# A nanobody against a bacterial YCII-related domain-containing protein

Target sequence: MLYVLHAYDFTDEQALDRRLAARPHHFEGARQLKANGHFVMGGALLSPEGTMIGSMMVVDFEHEQALRQWLDAEPYVTGQVWEKIDIKPFRQADI

Starting nanobody: QVQLVESGGGLVQAGGSLRLSCAASRRSSLIVNIAWFRQAPGKEREFVAKIDFIGDSTTYGDSVKGRFTISRDKGKNTVYLQMDSLKPEDTAVYYCAARLIGIRIGGDGNNIYWGQGTQVTVSS

Here is the predicted structure of the unmutated complex.
């Protein structure tokens, strides 16, 4: 099952610093997801001024429980980067 | 999922003190804040105090400002409410509530969790 994730960062004064500190671990986690066939695409969400304010990811997991287990270890969760995470089942258009 | 366990309630005379504890199960990194609320018989639930887990910022209800202090022990995922200069009108059931990061899957998600409450009774 594909899932699309929209995550938005905390907005406190230190939020960007926490994101930057966690980002190397987040990228390593994303590389591992890709190697295991769980990562389709992802990147940072930007404000109109070009500041990182969140993330978008498309991931592939067997079921919701596997997705939740991955989130438990996600560096942007454990590092207090993402405050709000909206996840929906997703169907890619056949084009 | 988080479970909250309150403790430290009891009977105390006016002018006395109590310390309430709220122990959260699991992963403080998921917790945005913990707050205390209280409800006296026949009254609406009232905000008492809140501590944010990022930055340890504190907020107090007007009726308790200067008498109550909220704090946390980061090592134990425990939040404390120190209640000093207690008055009979402080008599209530005290509830802790945790607000977690908001995770919604398929539009479904609960990010606020409540303890079962602990009774505080202040006699004159």
């Amino acid at each position: 099952m594909l899932y699309v994730l929209h995550a938005y960062d905390f907005t406190d004064e230190q939020a960007l610093d926490r994101r930057l500190a966690a980002r190397p671990h987040h990228f390593e986690g994303a590389r591992q997801l890709k190697a295991n066939g769980h990562f389709v695409m992802g990147g940072a969400l930007l404000s109109p001024e070009g500041t990182m304010i969140g993330s978008m990811m498309v991931v592939d997991f067997e079921h919701e429980q596997a997705l939740r287990q991955w989130l438990d270890a996600e560096p942007y969760v454990t590092g207090q980067v993402w405050e709000k995470i909206d996840i929906k089942p997703f169907r890619q258009a056949d084009i | 999922q988080v479970q909250l366990v309150e403790s430290g309630g009891g009977l105390v005379q006016a002018g006395g003190s109590l310390r309430l504890s709220c122990a959260a199960s699991r992963r403080s990194s998921l917790i945005v804040n913990i707050a205390w609320f209280r409800q006296a018989p026949g009254k609406e639930r009232e905000f008492v105090a809140k501590i944010d887990f990022i930055g340890d910022s504190t907020t107090y209800g007007d009726s308790v400002k200067g008498r109550f202090t909220i704090s946390r022990d980061k090592g134990k995922n425990t939040v404390y409410l120190q209640m000093d200069s207690l008055k009979p009108e402080d008599t209530a059931v005290y509830y802790c509530a945790a607000r977690l990061i908001g995770i919604r899957i398929g539009g479904d998600g609960n990010n606020i969790y409540w303890g079962q409450g602990t009774q505080v009774t202040v006699s004159s």

The site on this YCII-related protein includes a strand running from Glu83 to Pro89, helical residues such as Leu67, Arg68, Asp72 and Val77, and loop residues such as Phe10. The nanobody's CDR3 loop pairs with the strand through backbone hydrogen bonds, while CDR1 and CDR2 meet the neighbouring surface. Numbering is sequential along each chain and follows no antibody scheme.

All structures and binding outcomes here come from a structure prediction model, and none is measured in an assay. Each trial makes one swap in the nanobody and is compared with the running best, initially the starting design.

## The CDR3 loop

Trial 1. What does swapping aspartate 108 to glutamate do in CDR3?

Prediction: The swap is neutral, so the running best stays. Neither residue holds a steady contact with the target, which probably leaves the longer acidic side chain with nothing to gain.

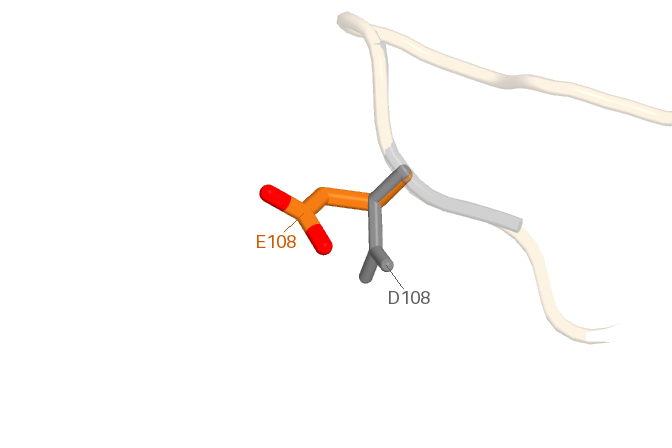
Aspartate 108 to glutamate, with no target residue near enough to draw; close-ups show the old side chain in gray, the new in orange and target residues in blue. In every panel, a dashed line is a polar contact in that particular model; the discussion ignores those that don't recur across predictions.

Trial 2. How does isoleucine 101 to tyrosine fare in the same loop?

Prediction: It ranks far worse and is dropped. Ile101 packs against the target's Phe10 and Glu83, whereas with tyrosine the model cannot place the nanobody confidently. The ring may be too bulky for this spot.

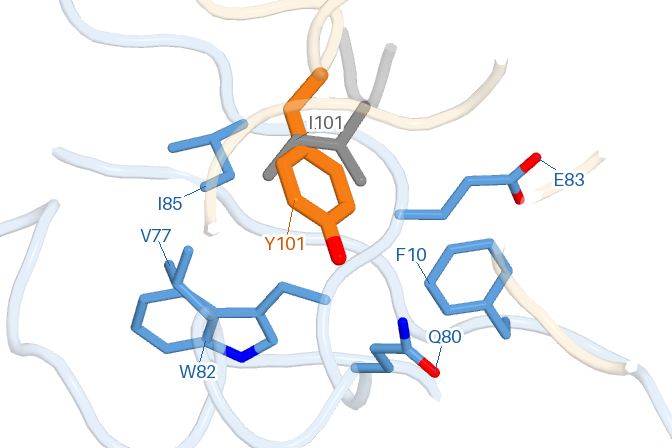
Isoleucine 101 to tyrosine, with the target's Phe10, Val77, Trp82 and Glu83.

Trial 3. What follows from isoleucine 105 to glutamate, also in CDR3?

Prediction: The modelled interaction gets much weaker, and isoleucine stays. Ile105 nestles among the target's Glu64, Leu67, Arg68 and Ile87, but the variant has no reliable bound position. Despite the nearby arginine, burying a charge against these residues' hydrocarbon portions is probably costly.

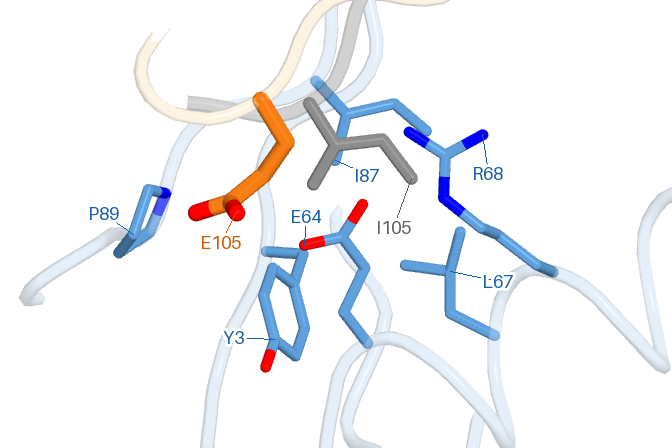
Isoleucine 105 to glutamate, with the target's Glu64, Leu67, Arg68 and Ile87.

## CDR1 and the surface around the target's Phe10

Trial 4. Does arginine 27 to lysine in CDR1 make a difference?

Prediction: The design ranks about the same, and the swap is not kept. Arg27 hydrogen-bonds to the backbone of the target's Asp72, while lysine finds no lasting partner. The nanobody's Arg26 gains a salt bridge with Asp72, which may offset the loss.

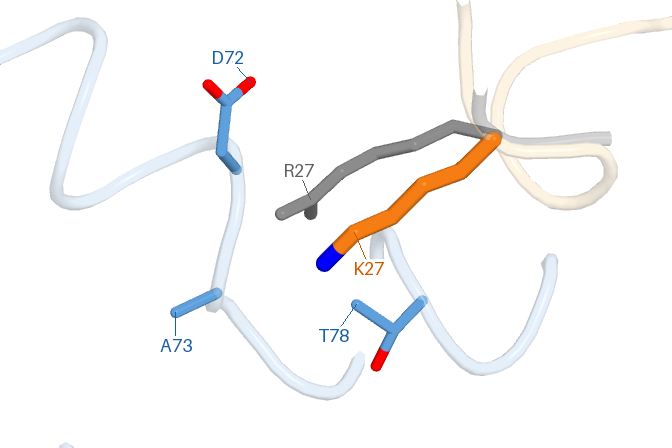
Arginine 27 to lysine, with the target's Asp72, Ala73 and Thr78.

Trial 5. What about isoleucine 101 to valine in CDR3?

Prediction: This is deleterious, so it is set aside. Valine keeps the contact with the target's Glu83 and picks up Ile85, but no longer packs on Phe10. Being one carbon shorter, it may not reach that ring well.

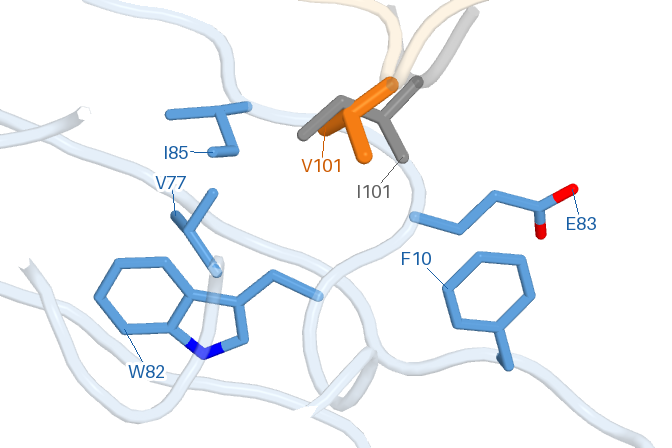
Isoleucine 101 to valine, with the target's Phe10, Glu83 and Ile85.

Trial 6. How does CDR2 respond to isoleucine 54 to tyrosine?

Prediction: The variant is inferior by the score and is dropped. Ile54 lies against the target's Phe10, Asp12, Arg18 and Gln80. Tyrosine retains all but Gln80, suggesting that a flat ring fits this surface less well than a compact, branched chain.

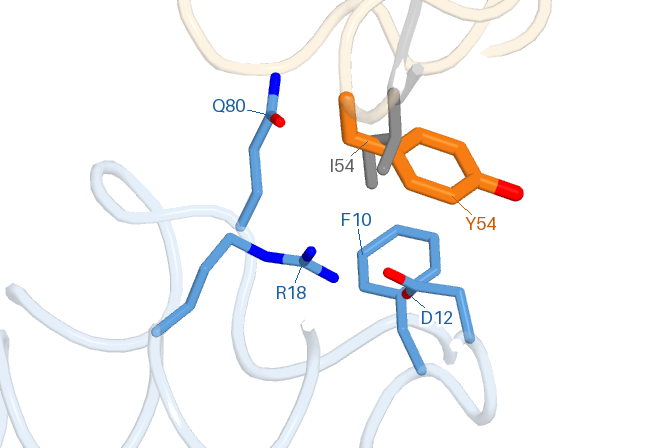
Isoleucine 54 to tyrosine, with the target's Phe10, Asp12, Arg18 and Gln80.

Trial 7. What comes of leucine 30 to phenylalanine in CDR1?

Prediction: The swap improves binding in the model and joins the running best. Leu30 only grazes the target's Val77, whereas Phe30 packs against both Val77 and Asp72. The broader nonpolar ring probably covers surface that leucine leaves open.

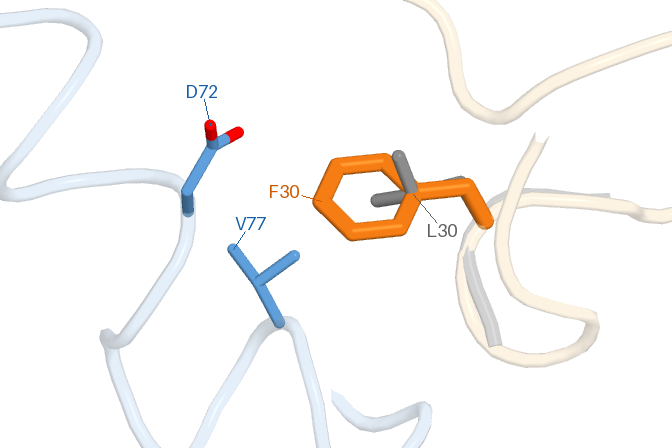
Leucine 30 to phenylalanine, with the target's Asp72 and Val77.

Trial 8. With Phe30 in the nanobody, how does isoleucine 101 to valine fare?

Prediction: It again ranks worse, and isoleucine stays. In this background Ile101 packs on the target's Val77 as well as Phe10 and Glu83. Valine merely brushes Phe10, Trp82, Glu83 and Ile85, as though too small to fill the space.

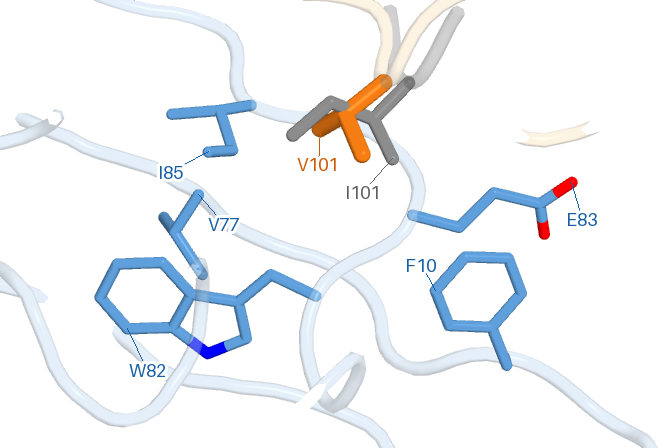
Isoleucine 101 to valine, with the target's Phe10, Val77, Trp82, Glu83 and Ile85.

Trial 9. What does arginine 27 to tyrosine do in CDR1?

Prediction: The modelled interaction gets weaker, so the swap is left behind. The hydrogen bond to the backbone of the target's Asp72 gives way to a glancing touch, and the nanobody's Ser29 loses its packing on the target's Thr78. Since lysine also gives up that bond at no evident cost, the lost positive charge or a disturbed loop may matter more.

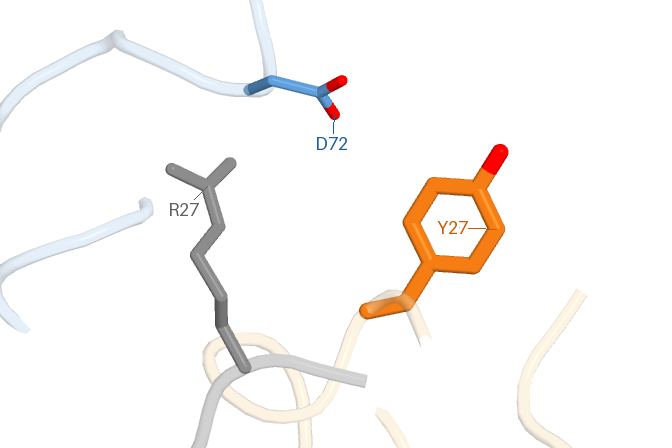
Arginine 27 to tyrosine, with the target's Asp72 and the old binder laid onto the new pose.

Trial 10. How does isoleucine 101 to leucine compare?

Prediction: It impairs modelled binding and is not kept. Leucine still meets the target's Phe10 and Glu83 but loses Val77. The two side chains are isomers, so where the chain branches seems to matter here along with its size.

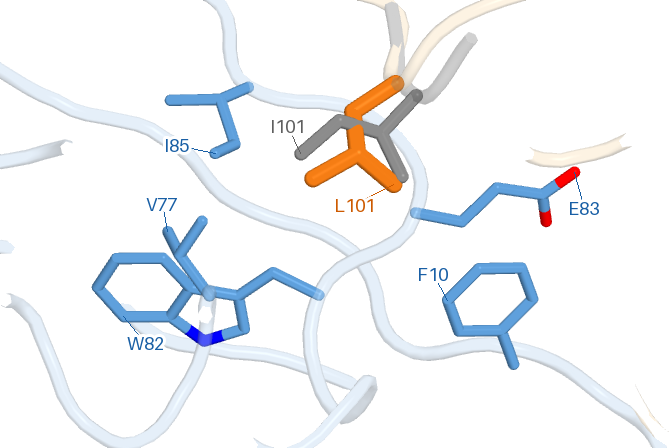
Isoleucine 101 to leucine, with the target's Phe10, Val77 and Glu83.

## CDR3 along the target's strand

Trial 11. What happens with isoleucine 105 to lysine?

Prediction: The swap is strongly deleterious and is dropped. Ile105 rests on the target's Glu64, Arg68 and Ile87 in the running best, but lysine leaves the model unsure how the proteins meet. With glutamate also faring badly, this position appears to favor nonpolar packing over either charge.

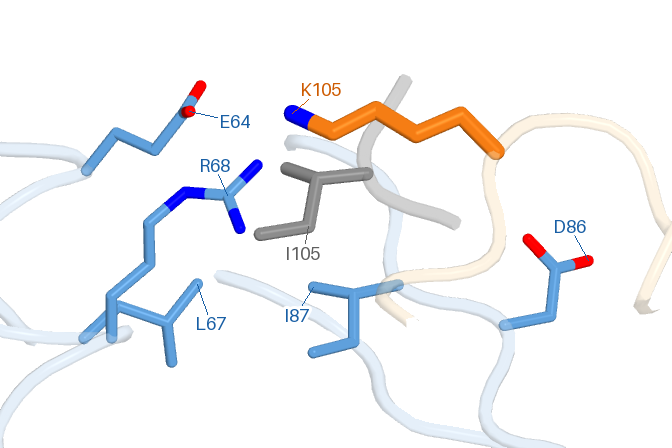
Isoleucine 105 to lysine, with the variant laid onto the earlier design's pose beside the target's Glu64, Leu67, Arg68 and Ile87.

Trial 12. Does arginine 99 to lysine, early in CDR3, change anything?

Prediction: The ranking is essentially unchanged, and arginine stays. Neither side chain engages the target consistently, and the positive charge is preserved, so little at the interface would be expected to differ.

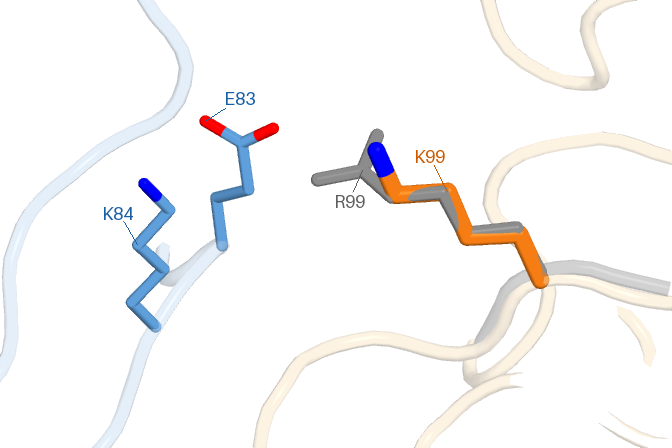
Arginine 99 to lysine, with the target's Glu83 and Lys84.

Trial 13. What is the effect of glycine 106 to alanine?

Prediction: It is neutral and is not carried forward. The backbone hydrogen bond with the target's Ile87 persists, and the new methyl group packs on Pro89. There is apparently room for a side chain, though the added contact brings no clear benefit.

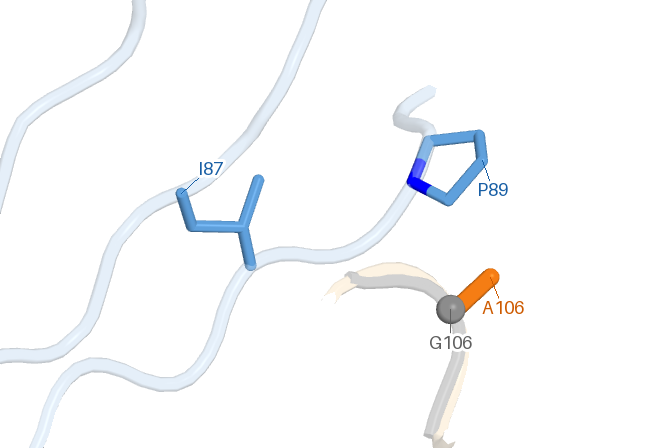
Glycine 106 to alanine, with the target's Ile87 and Pro89.

Trial 14. How does isoleucine 103 to threonine fare?

Prediction: The variant is far inferior by the score, so isoleucine remains. Ile103 packs on the target's Ile85, while threonine only skims Ile85 and Leu71. The nanobody's Arg27 also loses its hydrogen bond to the target's Asp72. A smaller, polar side chain probably suits this greasy surface poorly.

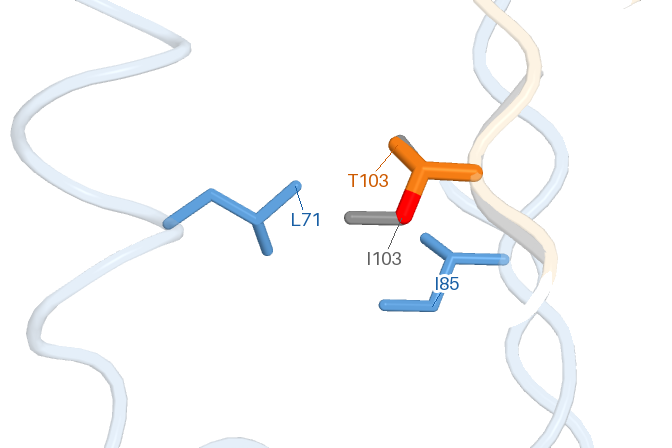
Isoleucine 103 to threonine, with the target's Leu71 and Ile85.

Trial 15. And what of isoleucine 103 to methionine?

Prediction: Modelled binding is greatly impaired, and the swap is dropped. Methionine keeps the packing on the target's Ile85 and adds Leu71, so the contacts do not explain the result. Taken with threonine, it suggests that the position needs both isoleucine's branched shape and its nonpolar character.

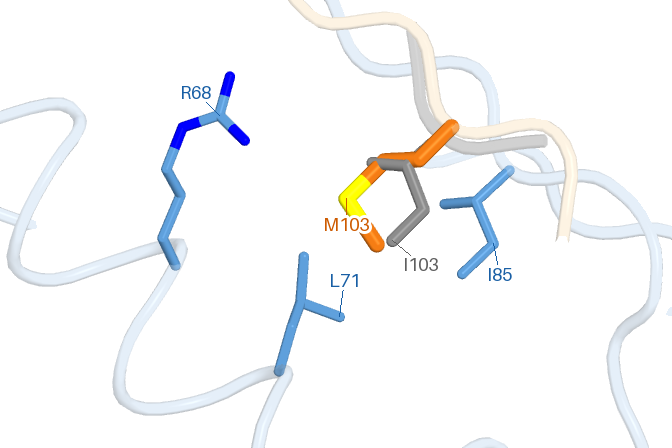
Isoleucine 103 to methionine, with the target's Arg68, Leu71 and Ile85.

Trial 16. What does glycine 102 to leucine do?

Prediction: The modelled interaction gets stronger, and Leu102 joins Phe30 in the running best. The backbone hydrogen bonds with the target's Glu83 and Ile85 remain, and the new side chain packs on Lys84, probably along its hydrocarbon stem. Replacing flexible glycine may also steady the paired strand.

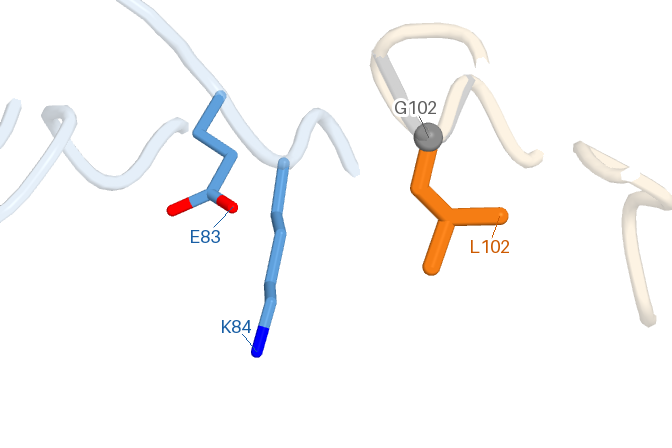
Glycine 102 to leucine, with the target's Glu83 and Lys84.

## Beside the target's Phe10 and Pro89

Trial 17. How does valine 32 to isoleucine in CDR1 compare?

Prediction: The two designs rank about level, so valine stays. Either residue packs on the target's Phe10, and the extra carbon finds no new partner.

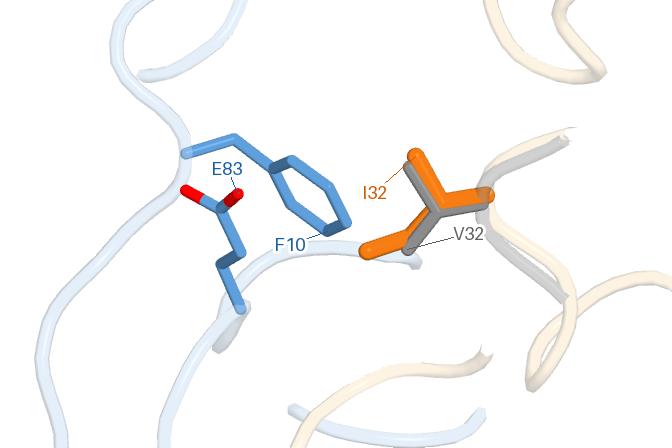
Valine 32 to isoleucine, with the target's Phe10 and Glu83.

Trial 18. What follows from glycine 106 to asparagine in CDR3?

Prediction: The modelled interaction hardly changes, and glycine stays. Like alanine, asparagine preserves the backbone hydrogen bond with the target's Ile87 and adds packing on Pro89. The backbone seems to do the useful work here.

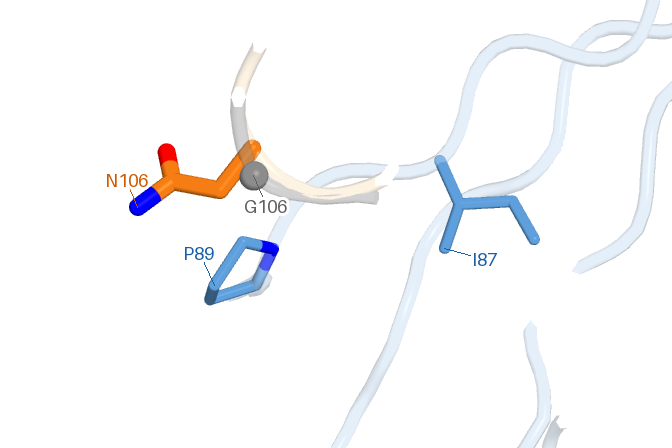
Glycine 106 to asparagine, with the target's Ile87 and Pro89.

## The whole interface

The best design overall carries leucine 30 to phenylalanine and glycine 102 to leucine. It ranks far better than the start, and its predicted interface is confident.

Final nanobody: QVQLVESGGGLVQAGGSLRLSCAASRRSSFIVNIAWFRQAPGKEREFVAKIDFIGDSTTYGDSVKGRFTISRDKGKNTVYLQMDSLKPEDTAVYYCAARLILIRIGGDGNNIYWGQGTQVTVSS

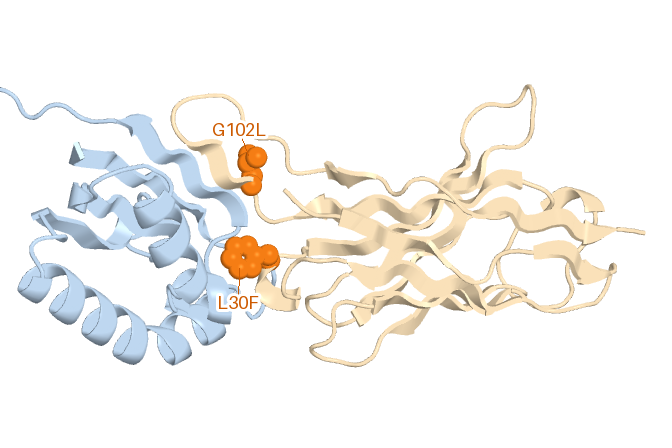
The whole final complex, with the target pale blue, the nanobody pale orange and the side chains that differ from the start as orange spheres.

The predictions favor a CDR3 that pairs with the target's strand, with nanobody positions 102, 104 and 106 making backbone hydrogen bonds to the target's Glu83, Ile85 and Ile87. Between those positions they favor isoleucine at 103 and 105, and again at 101 beside the target's Phe10. Nonpolar bulk is predicted to help at 102, where leucine meets the target's Lys84, and at 30, where phenylalanine covers its Asp72 and Val77.

Around this core, the predictions favor branched nonpolar residues at nanobody positions 32 and 54 against the target's Phe10, and a positive side chain at 27 near its Asp72, which also forms a salt bridge with the nanobody's Arg26 in the final model. Positions 99, 106 and 108 tolerate the swaps tried without gain. The predictions argue against either charge at 105, threonine or methionine at 103, tyrosine at 27, 54 or 101, and even such close relatives of isoleucine as valine and leucine at 101.